# Designing a minibinder for a Fibrobacter FISUMP domain

The target is a FISUMP domain-containing protein from Fibrobacter, and the sequence used may be just one of its domains. The binding site spans a helix and neighbouring loops. All structures and outcomes here come from computation, not experiment.

Target sequence: GRLYNFENAKKACLEGFHMPTKAEWNELLAFAGKEKQVGTVLKAGYGWDPIKGTNNYGNGKDELGFGAKAGGAHFAKSDVPLKERKFEAAGQKAFFWTAEGEVLVFFHDKDIAKFEKFNPEYGASLRCIKD

Starting binder, 91 residues: MSDEELSEIYDAVLAALERAGSTGPLFLLLNDDTITAAYRDASGRRRIIRVPADLPPDEVIRRIELAIEAVRRHPERLRDKPLTEEDLEEL

In silico complex, binder last:
Amino acid sequence: GRLYNFENAKKACLEGFHMPTKAEWNELLAFAGKEKQVGTVLKAGYGWDPIKGTNNYGNGKDELGFGAKAGGAHFAKSDVPLKERKFEAAGQKAFFWTAEGEVLVFFHDKDIAKFEKFNPEYGASLRCIKD
Amino acid sequence: MSDEELSEIYDAVLAALERAGSTGPLFLLLNDDTITAAYRDASGRRRIIRVPADLPPDEVIRRIELAIEAVRRHPERLRDKPLTEEDLEEL
Repeated sequence: GRLYNFENAKKACLEGFHMPTKAEWNELLAFAGKEKQVGTVLKAGYGWDPIKGTNNYGNGKDELGFGAKAGGAHFAKSDVPLKERKFEAAGQKAFFWTAEGEVLVFFHDKDIAKFEKFNPEYGASLRCIKD
Repeated sequence: MSDEELSEIYDAVLAALERAGSTGPLFLLLNDDTITAAYRDASGRRRIIRVPADLPPDEVIRRIELAIEAVRRHPERLRDKPLTEEDLEEL
């Protein structure tokens, strides 16, 4: 999936759709389950790094069809060529923009999801929802 | 599948859920090849219905409406997994 800085993410949803608020994300999380279940429910069944030294993969079960992919982020301003920085946390994390400018984060090695502050110049994933 | 088509499906499925007594949110989720409707039925249980995304919108709606009605009629025939067309035919 494509990564967006915050300004581009705010403009990317088509007419009739919008970037989810933290409250809207929390509705999905509450539907998904308890705090230590949401990652398993929402993460994609592939593409998440294994936990080193174990046979355990970080993949979820994708029970709702949300399919959070471990797309990571990039930590460069939009005017820095992408080829000059590696994507960070690919395989290890997913970062999804919220309308408030924080990101919802999923982890390969944890079953929680949490909101974190994020630099608006960095690139993160976007999921649009119907108005 | 276009955004207009997805919006049409969402509105129809939401109306069907209201008729079936669901009071919770509808999550209508599109991946590359699957549309998933996730909701809580009238008893508060999670229900997950998946249909192929390459179907016409009216066929997607029809299949999801059928599944919602089957769940309403047979709520104790629970599956931990998404309901399929074959599962519905057994109800």

On the target, the helix presents E27, L28 and F31, one loop runs from D62 to F66, and L14, F17 and K130 form a further patch. The binder meets these with three strands and its first helix. Each mutant is built on and compared with the current lead, initially the starting binder. Substitutions are always in the binder, and target residues are marked as such.

## The sheet face

Binder F27 rests on target E27, L28 and F31, T36 touches target L64, and R50 hydrogen-bonds to the backbone of target D62 and E63. Is weaker binding predicted with F27G, T36F and R50T?

Result: Yes, far weaker binding is predicted, and no reliable pose emerges. Glycine removes a whole aromatic ring and threonine lacks arginine's reach, though any of the three changes could be responsible.

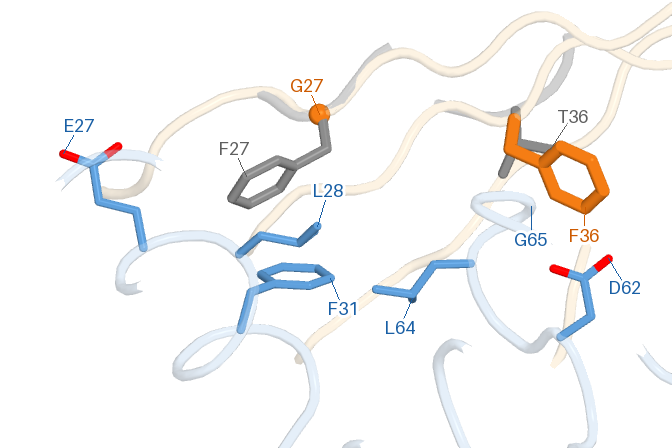
F27G and T36F, laid onto the earlier pose near target E27, L28, F31 and L64, with old side chains gray, new ones orange and target residues blue. These views use one predicted model apiece and draw its polar contacts as dashes; the description keeps to bonds found in a majority of the models.

Binder E8 has no stable contact, while R40 lies against target F31. Is there any predicted binding benefit from E8R with R40Y?

Result: Yes, a predicted benefit, and this mutant becomes the current lead. Y40 still meets target F31, and R8 stays out of contact. T36 gains a hydrogen bond to the backbone of target L64, while R46 loses its salt bridge to target E63. Tyrosine's ring may suit the phenylalanine better, but E8R could also contribute.

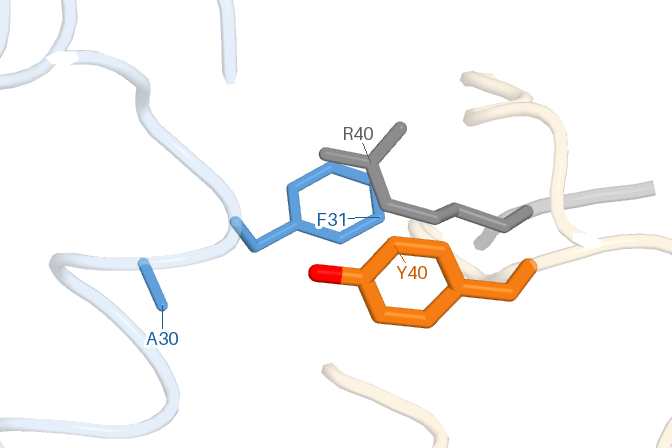
R40Y beside target A30 and F31.

In this lead, binder L29 touches target L64, and P82 sits in a loop without lasting contact. Could L29F and P82I cost the binder some of its modelled grip?

Result: No, the predicted grip tightens greatly, and both substitutions join the lead. F29 reaches target L28, L64, G65 and F66, while I82 makes no lasting contact. The larger ring probably fills this hydrophobic patch more completely, although it is not tested alone. The gain comes even as T36 loses its new hydrogen bond and binder D32 approaches the similarly negative target D62.

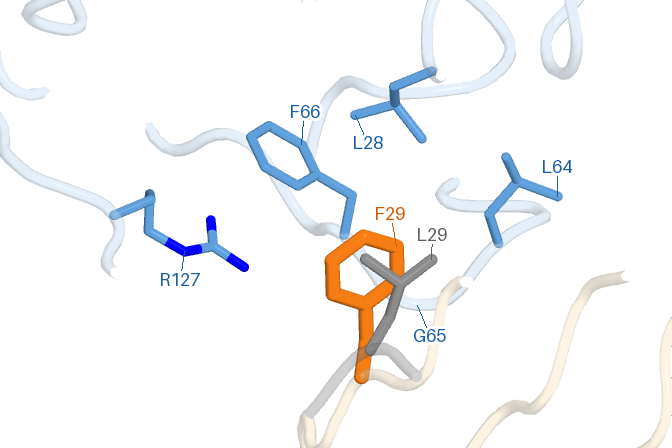
L29F among target L28, L64, G65, F66 and R127.

Binder F29 now covers that patch, and D32 sits near target D62. Does F29R with D32N strengthen the predicted hold?

Result: No, computed binding gets much weaker. N32 only grazes target D62, and binder N31 settles against target G65. R29 keeps just target G65 and comes close to the positive target R127. Lost hydrophobic packing and new repulsion likely outweigh any relief from neutralizing D32.

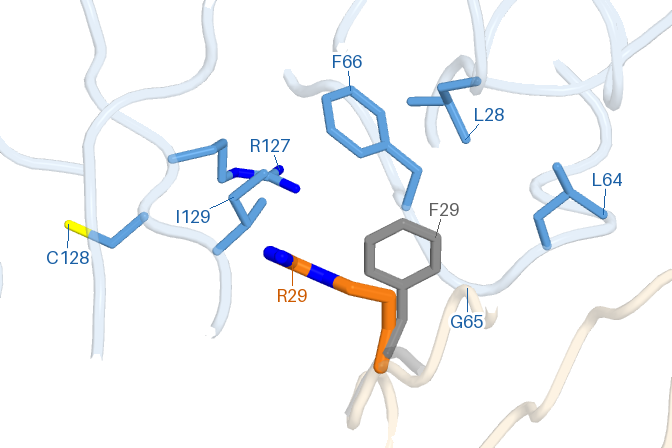
F29R near target L28, L64, G65, F66 and R127.

## The strands facing the target helix

Binder Y40 and R46 both lean on target F31, R46 also hydrogen-bonds to its backbone, and D32 remains near target D62. If D32Y, Y40F and R46M were made, would predicted binding suffer?

Result: Yes, it would suffer badly in the model. F40 and M46 keep touching target F31, and F40 and the G44 backbone reach target K34. Y32 finds no partner, and R50 loses its bond to target D62. Methionine's side chain cannot donate arginine's hydrogen bond, which may explain part of the loss.

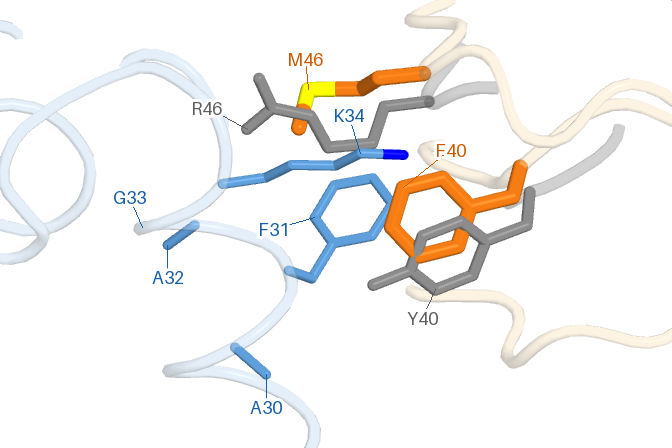
R46M and Y40F near target F31, A32 and K34.

Binder F27 and R46 both contact the target helix, sharing target F31. Assume F27M and R46N were introduced. Is binding predicted to drop?

Result: Yes, it is predicted to drop steeply, and the binder adopts a different pose. M27 lands on target D111 and A113, while N46 merely brushes target G33 and Q37. The original pair probably helps fix the binder's position.

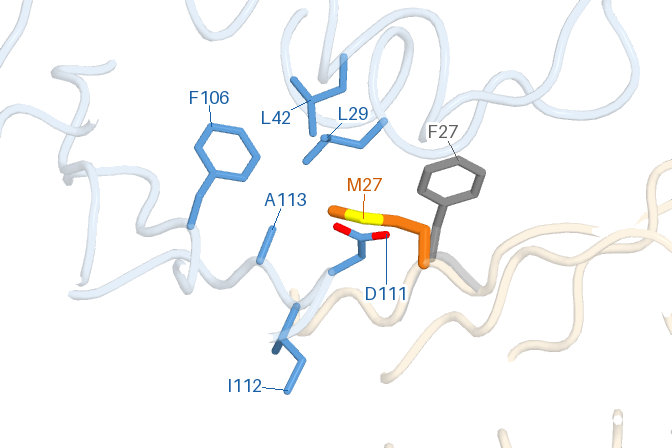
F27M, with the old binder laid onto the new pose, near target F106, D111, I112 and A113.

Binder S43 and E76 lie in loops, neither steadily touching the target. Is the mutant with S43Q and E76D predicted to bind less well than the current lead?

Result: No, comparable binding is predicted, and the lead is unchanged. Neither new residue engages the target, consistent with these positions tolerating mild polar swaps.

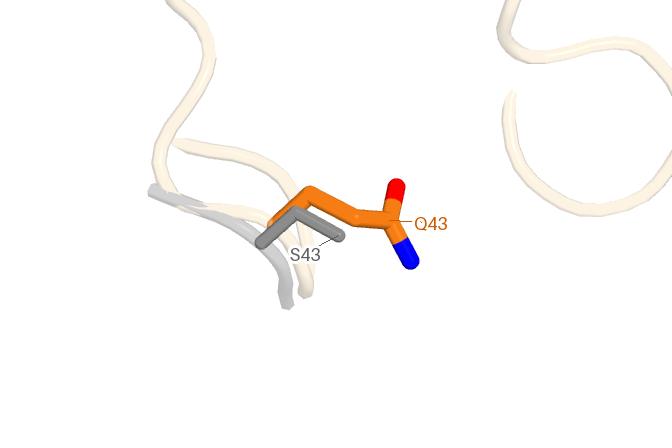
S43Q, with no target residue close enough to draw.

Binder D32 neighbours target D62, Y39 grazes target F31, and R50 bonds to the backbone of target D62 and E63. Do D32I, Y39H and R50H offer any predicted benefit?

Result: None; the set is a predicted liability. I32 is out of contact, H39 still grazes target F31, and I48 now reaches that ring. H50 only skims target E63, suggesting that histidine is too short to replace arginine's backbone bonds.

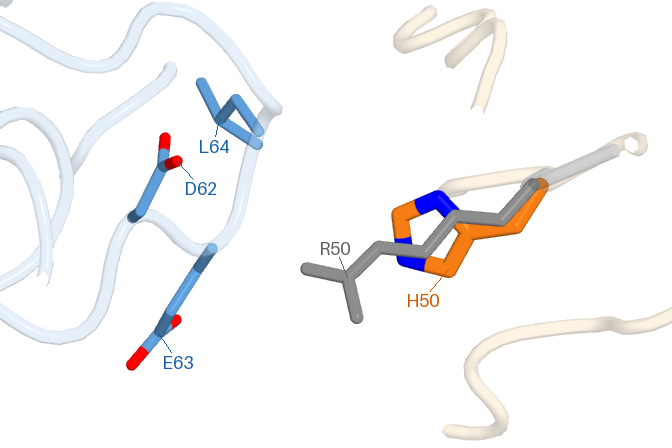
R50H beside target D62, E63 and L64.

Binder F27 sits on target E27, L28 and F31, and D32 faces the like charge of target D62. Could F27G and D32E loosen the modelled grip?

Result: Yes, the predicted grip loosens drastically, leaving no dependable pose. Glutamate preserves the charge, whereas glycine removes the ring and can destabilize a strand. F27G, shared with the earlier mutant that lacked a reliable pose, is the likelier cause.

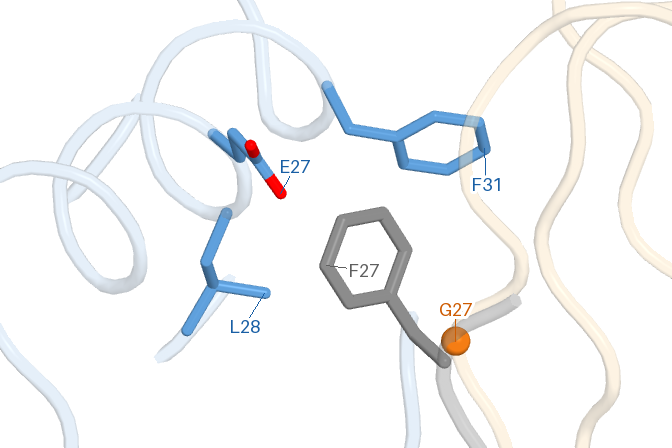
F27G beside target E27, L28 and F31.

Binder Y40 presses on target F31, which R47 only brushes. Does Y40H with R47M strengthen how the binder is expected to hold on?

Result: No, predicted binding gets weaker. Both positions keep their contacts, while N31 bonds to target K69, T36 touches target G65, and R46 bonds to the backbone of target A32. These additions do not explain a decline; perhaps the smaller, more polar histidine covers target F31 less well.

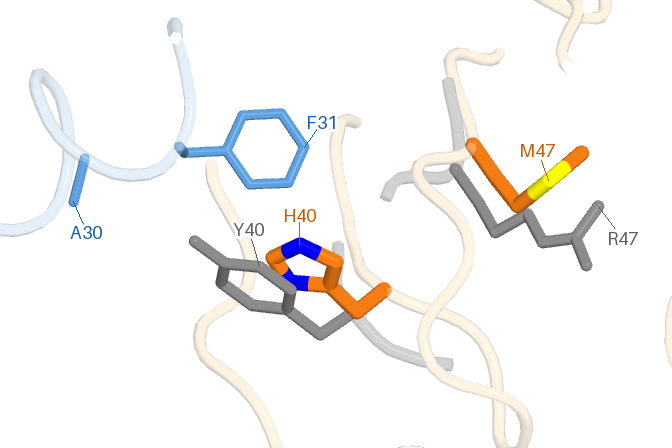
Y40H and R47M near target A30 and F31.

Binder F27 lies on the target helix, R46 holds target F31, and I48 touches target L64. If F27W, R46H and I48V were made, would modelled binding suffer?

Result: Yes, severely, and the prediction yields no trustworthy pose. Tryptophan adds bulk while histidine and valine shorten their side chains, so the surfaces may no longer match.

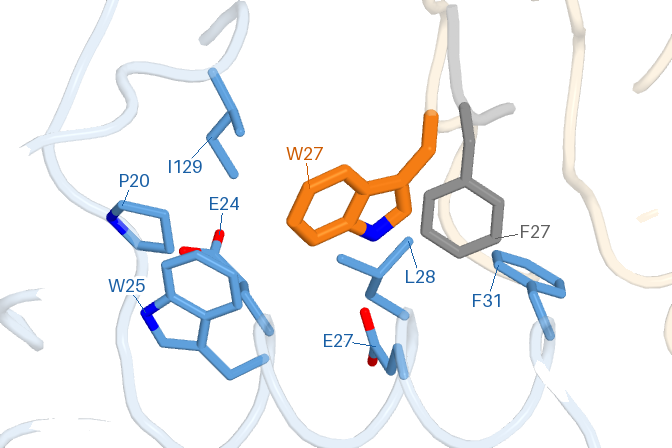
F27W near target E24, E27, L28 and F31.

## The first helix and the third strand

Binder S7 touches target K130, Y39 skims target F31, and R46 grips that residue's ring and backbone. Assume S7R, Y39V and R46K were introduced. Is binding predicted to drop?

Result: Yes, it is predicted to drop. R7 adds target F17 and a bond to the backbone of target E15. K46 bonds to the backbone of target A30 and F31, V39 still skims that ring, and I48 reaches it. However, D3 leaves target L14, and N31 and D32 leave target D62, so the new contacts may come at the expense of the existing fit.

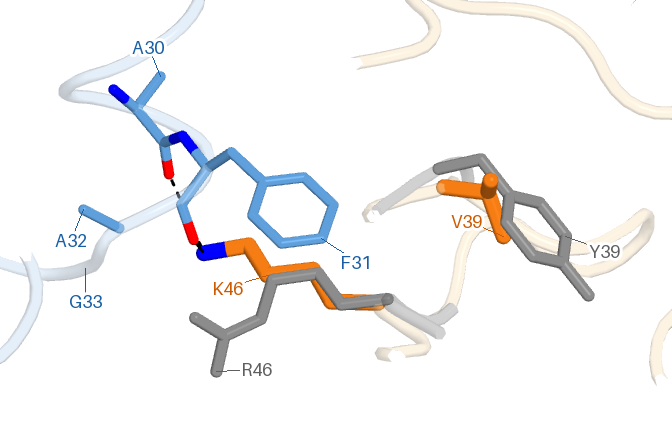
R46K and Y39V near target A30, F31 and A32.

Binder F27 covers target E27, L28 and F31, beside R46's bond to the target backbone. Is poorer binding expected from F27W with R46L?

Result: Yes, much poorer binding is expected. W27 keeps the same partners, and L46 touches target F31 and E35 without the hydrogen bond. P25 reaches target F31, and D32 meets target Y46 and forms a salt bridge with target K69, but I48 loses target L64. These shifts suggest a less favorable seating of the sheet.

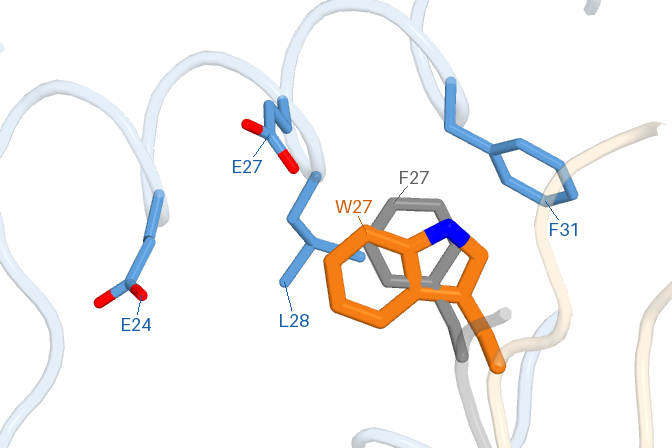
F27W against target E24, E27, L28 and F31.

Binder Y10 rests on target K130, N31 hydrogen-bonds to target D62, and R46 engages target F31. Is any benefit predicted from Y10F, N31D and R46Q?

Result: None; they are a large predicted liability. F10 and Q46 preserve the old contacts, hydrogen bond included, and I48 reaches target F31. D31 brings a negative charge up to target D62, from which D32 withdraws and to which R50 no longer bonds. That repulsion, or the loss of arginine's charge and length, may be responsible.

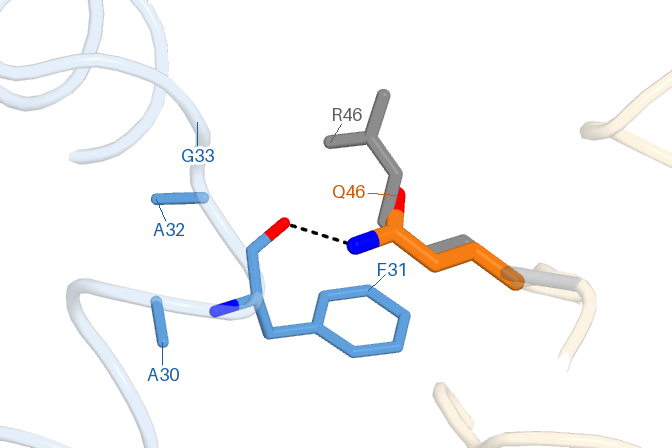
R46Q near target A30, F31 and A32.

Binder Y40 and R46 flank target F31. Could Y40V and R46Y cost some of the computed grip?

Result: Yes, the predicted grip loosens sharply. Both new residues touch target F31, but position 46 loses its backbone bond, and valine offers less surface than tyrosine. Simply touching this ring appears insufficient.

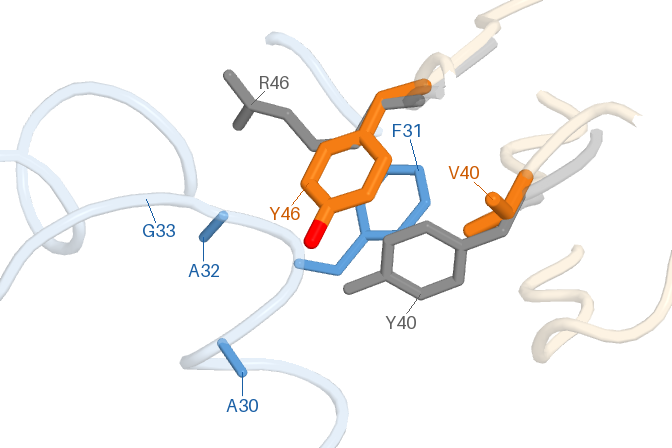
R46Y and Y40V near target A30, F31 and A32.

## The second strand and its neighbours

Binder S7 lies against target K130, and T36 against target L64. Does S7N with T36R strengthen the modelled hold?

Result: No, binding is predicted to weaken. R36 touches target L64 and G65 and bonds to the backbone of target D62 and E63, which R50 releases. The new arginine seems to displace R50 rather than reinforce it. N7 gains target F17, N31 target G65 and I48 target F31, while D3 loses target L14.

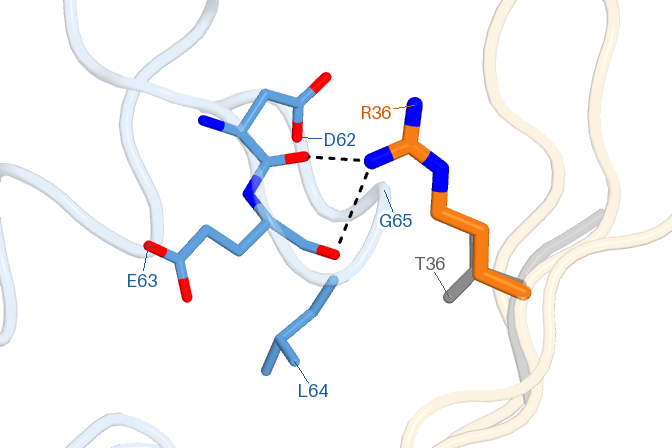
T36R beside target D62, E63, L64 and G65.

Binder L30 and I35 belong to the first two strands and E89 to the third helix, and none steadily contacts the target. If L30G, I35V and E89K were made, would predicted binding suffer?

Result: No, it is predicted to improve, and this mutant becomes the lead. The new residues remain out of contact. I48 reaches target F31, while N31 and D32 move away from target D62, giving up a hydrogen bond but easing repulsion. Similar shifts occur in mutants predicted to be weaker, so the contacts do not explain the gain.

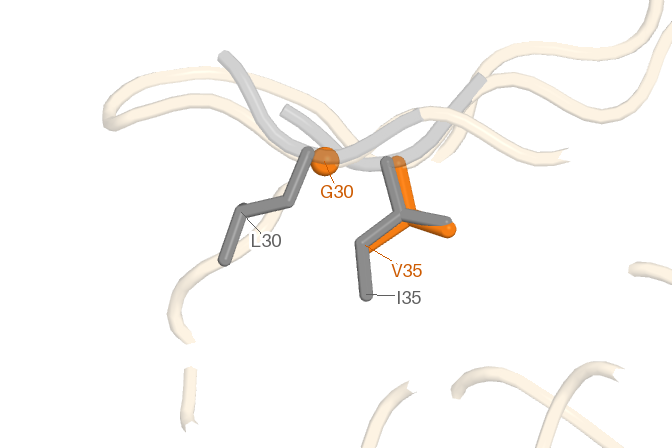
L30G and I35V, with no target residue near enough to draw.

## What this target wants from a binder

The best design carries E8R, L29F, L30G, I35V, R40Y, P82I and E89K. It has a confidently modelled interface and is predicted to bind far better than the starting binder.

Final sequence: MSDEELSRIYDAVLAALERAGSTGPLFLFGNDDTVTAAYYDASGRRRIIRVPADLPPDEVIRRIELAIEAVRRHPERLRDKILTEEDLKEL

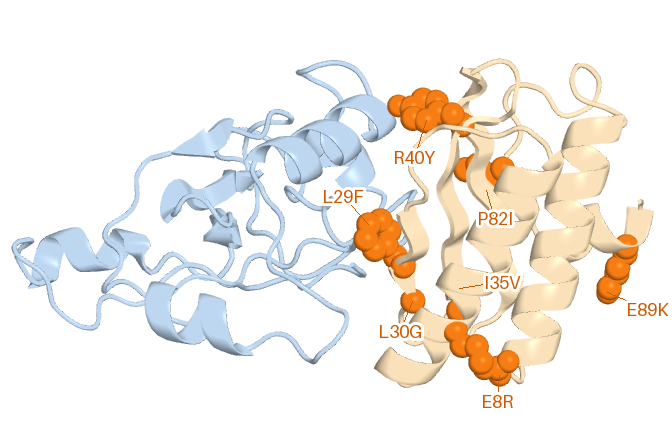
The final complex, with the target pale blue, the binder pale orange and side chains that differ from the start as orange spheres.

The predictions favor an aromatic, hydrophobic sheet face: binder F27 on target E27, L28 and F31, F29 on target L28 and L64 to F66, and Y40 on target F31. Smaller A38, T36 and I48 fill in around target F31 and L64.

Beside that core, they favor long, positive hydrogen-bond donors, with R46 reaching the backbone of target F31 and R50 that of target E63. On the first helix, D3 and S7 cover target L14 and F17, while S7, Y10 and the salt-bridging D11 surround target K130.

Every mutant replacing F27 or R46 fares worse in the models, even with tryptophan or lysine. The predictions also argue against arginine at 29 or 36, an acid at 31, and shorter side chains at 40 or 50. Because substitutions always come in groups, each of these preferences is an inference. Throughout, preserving the core fit looks more valuable than collecting extra contacts at its edges.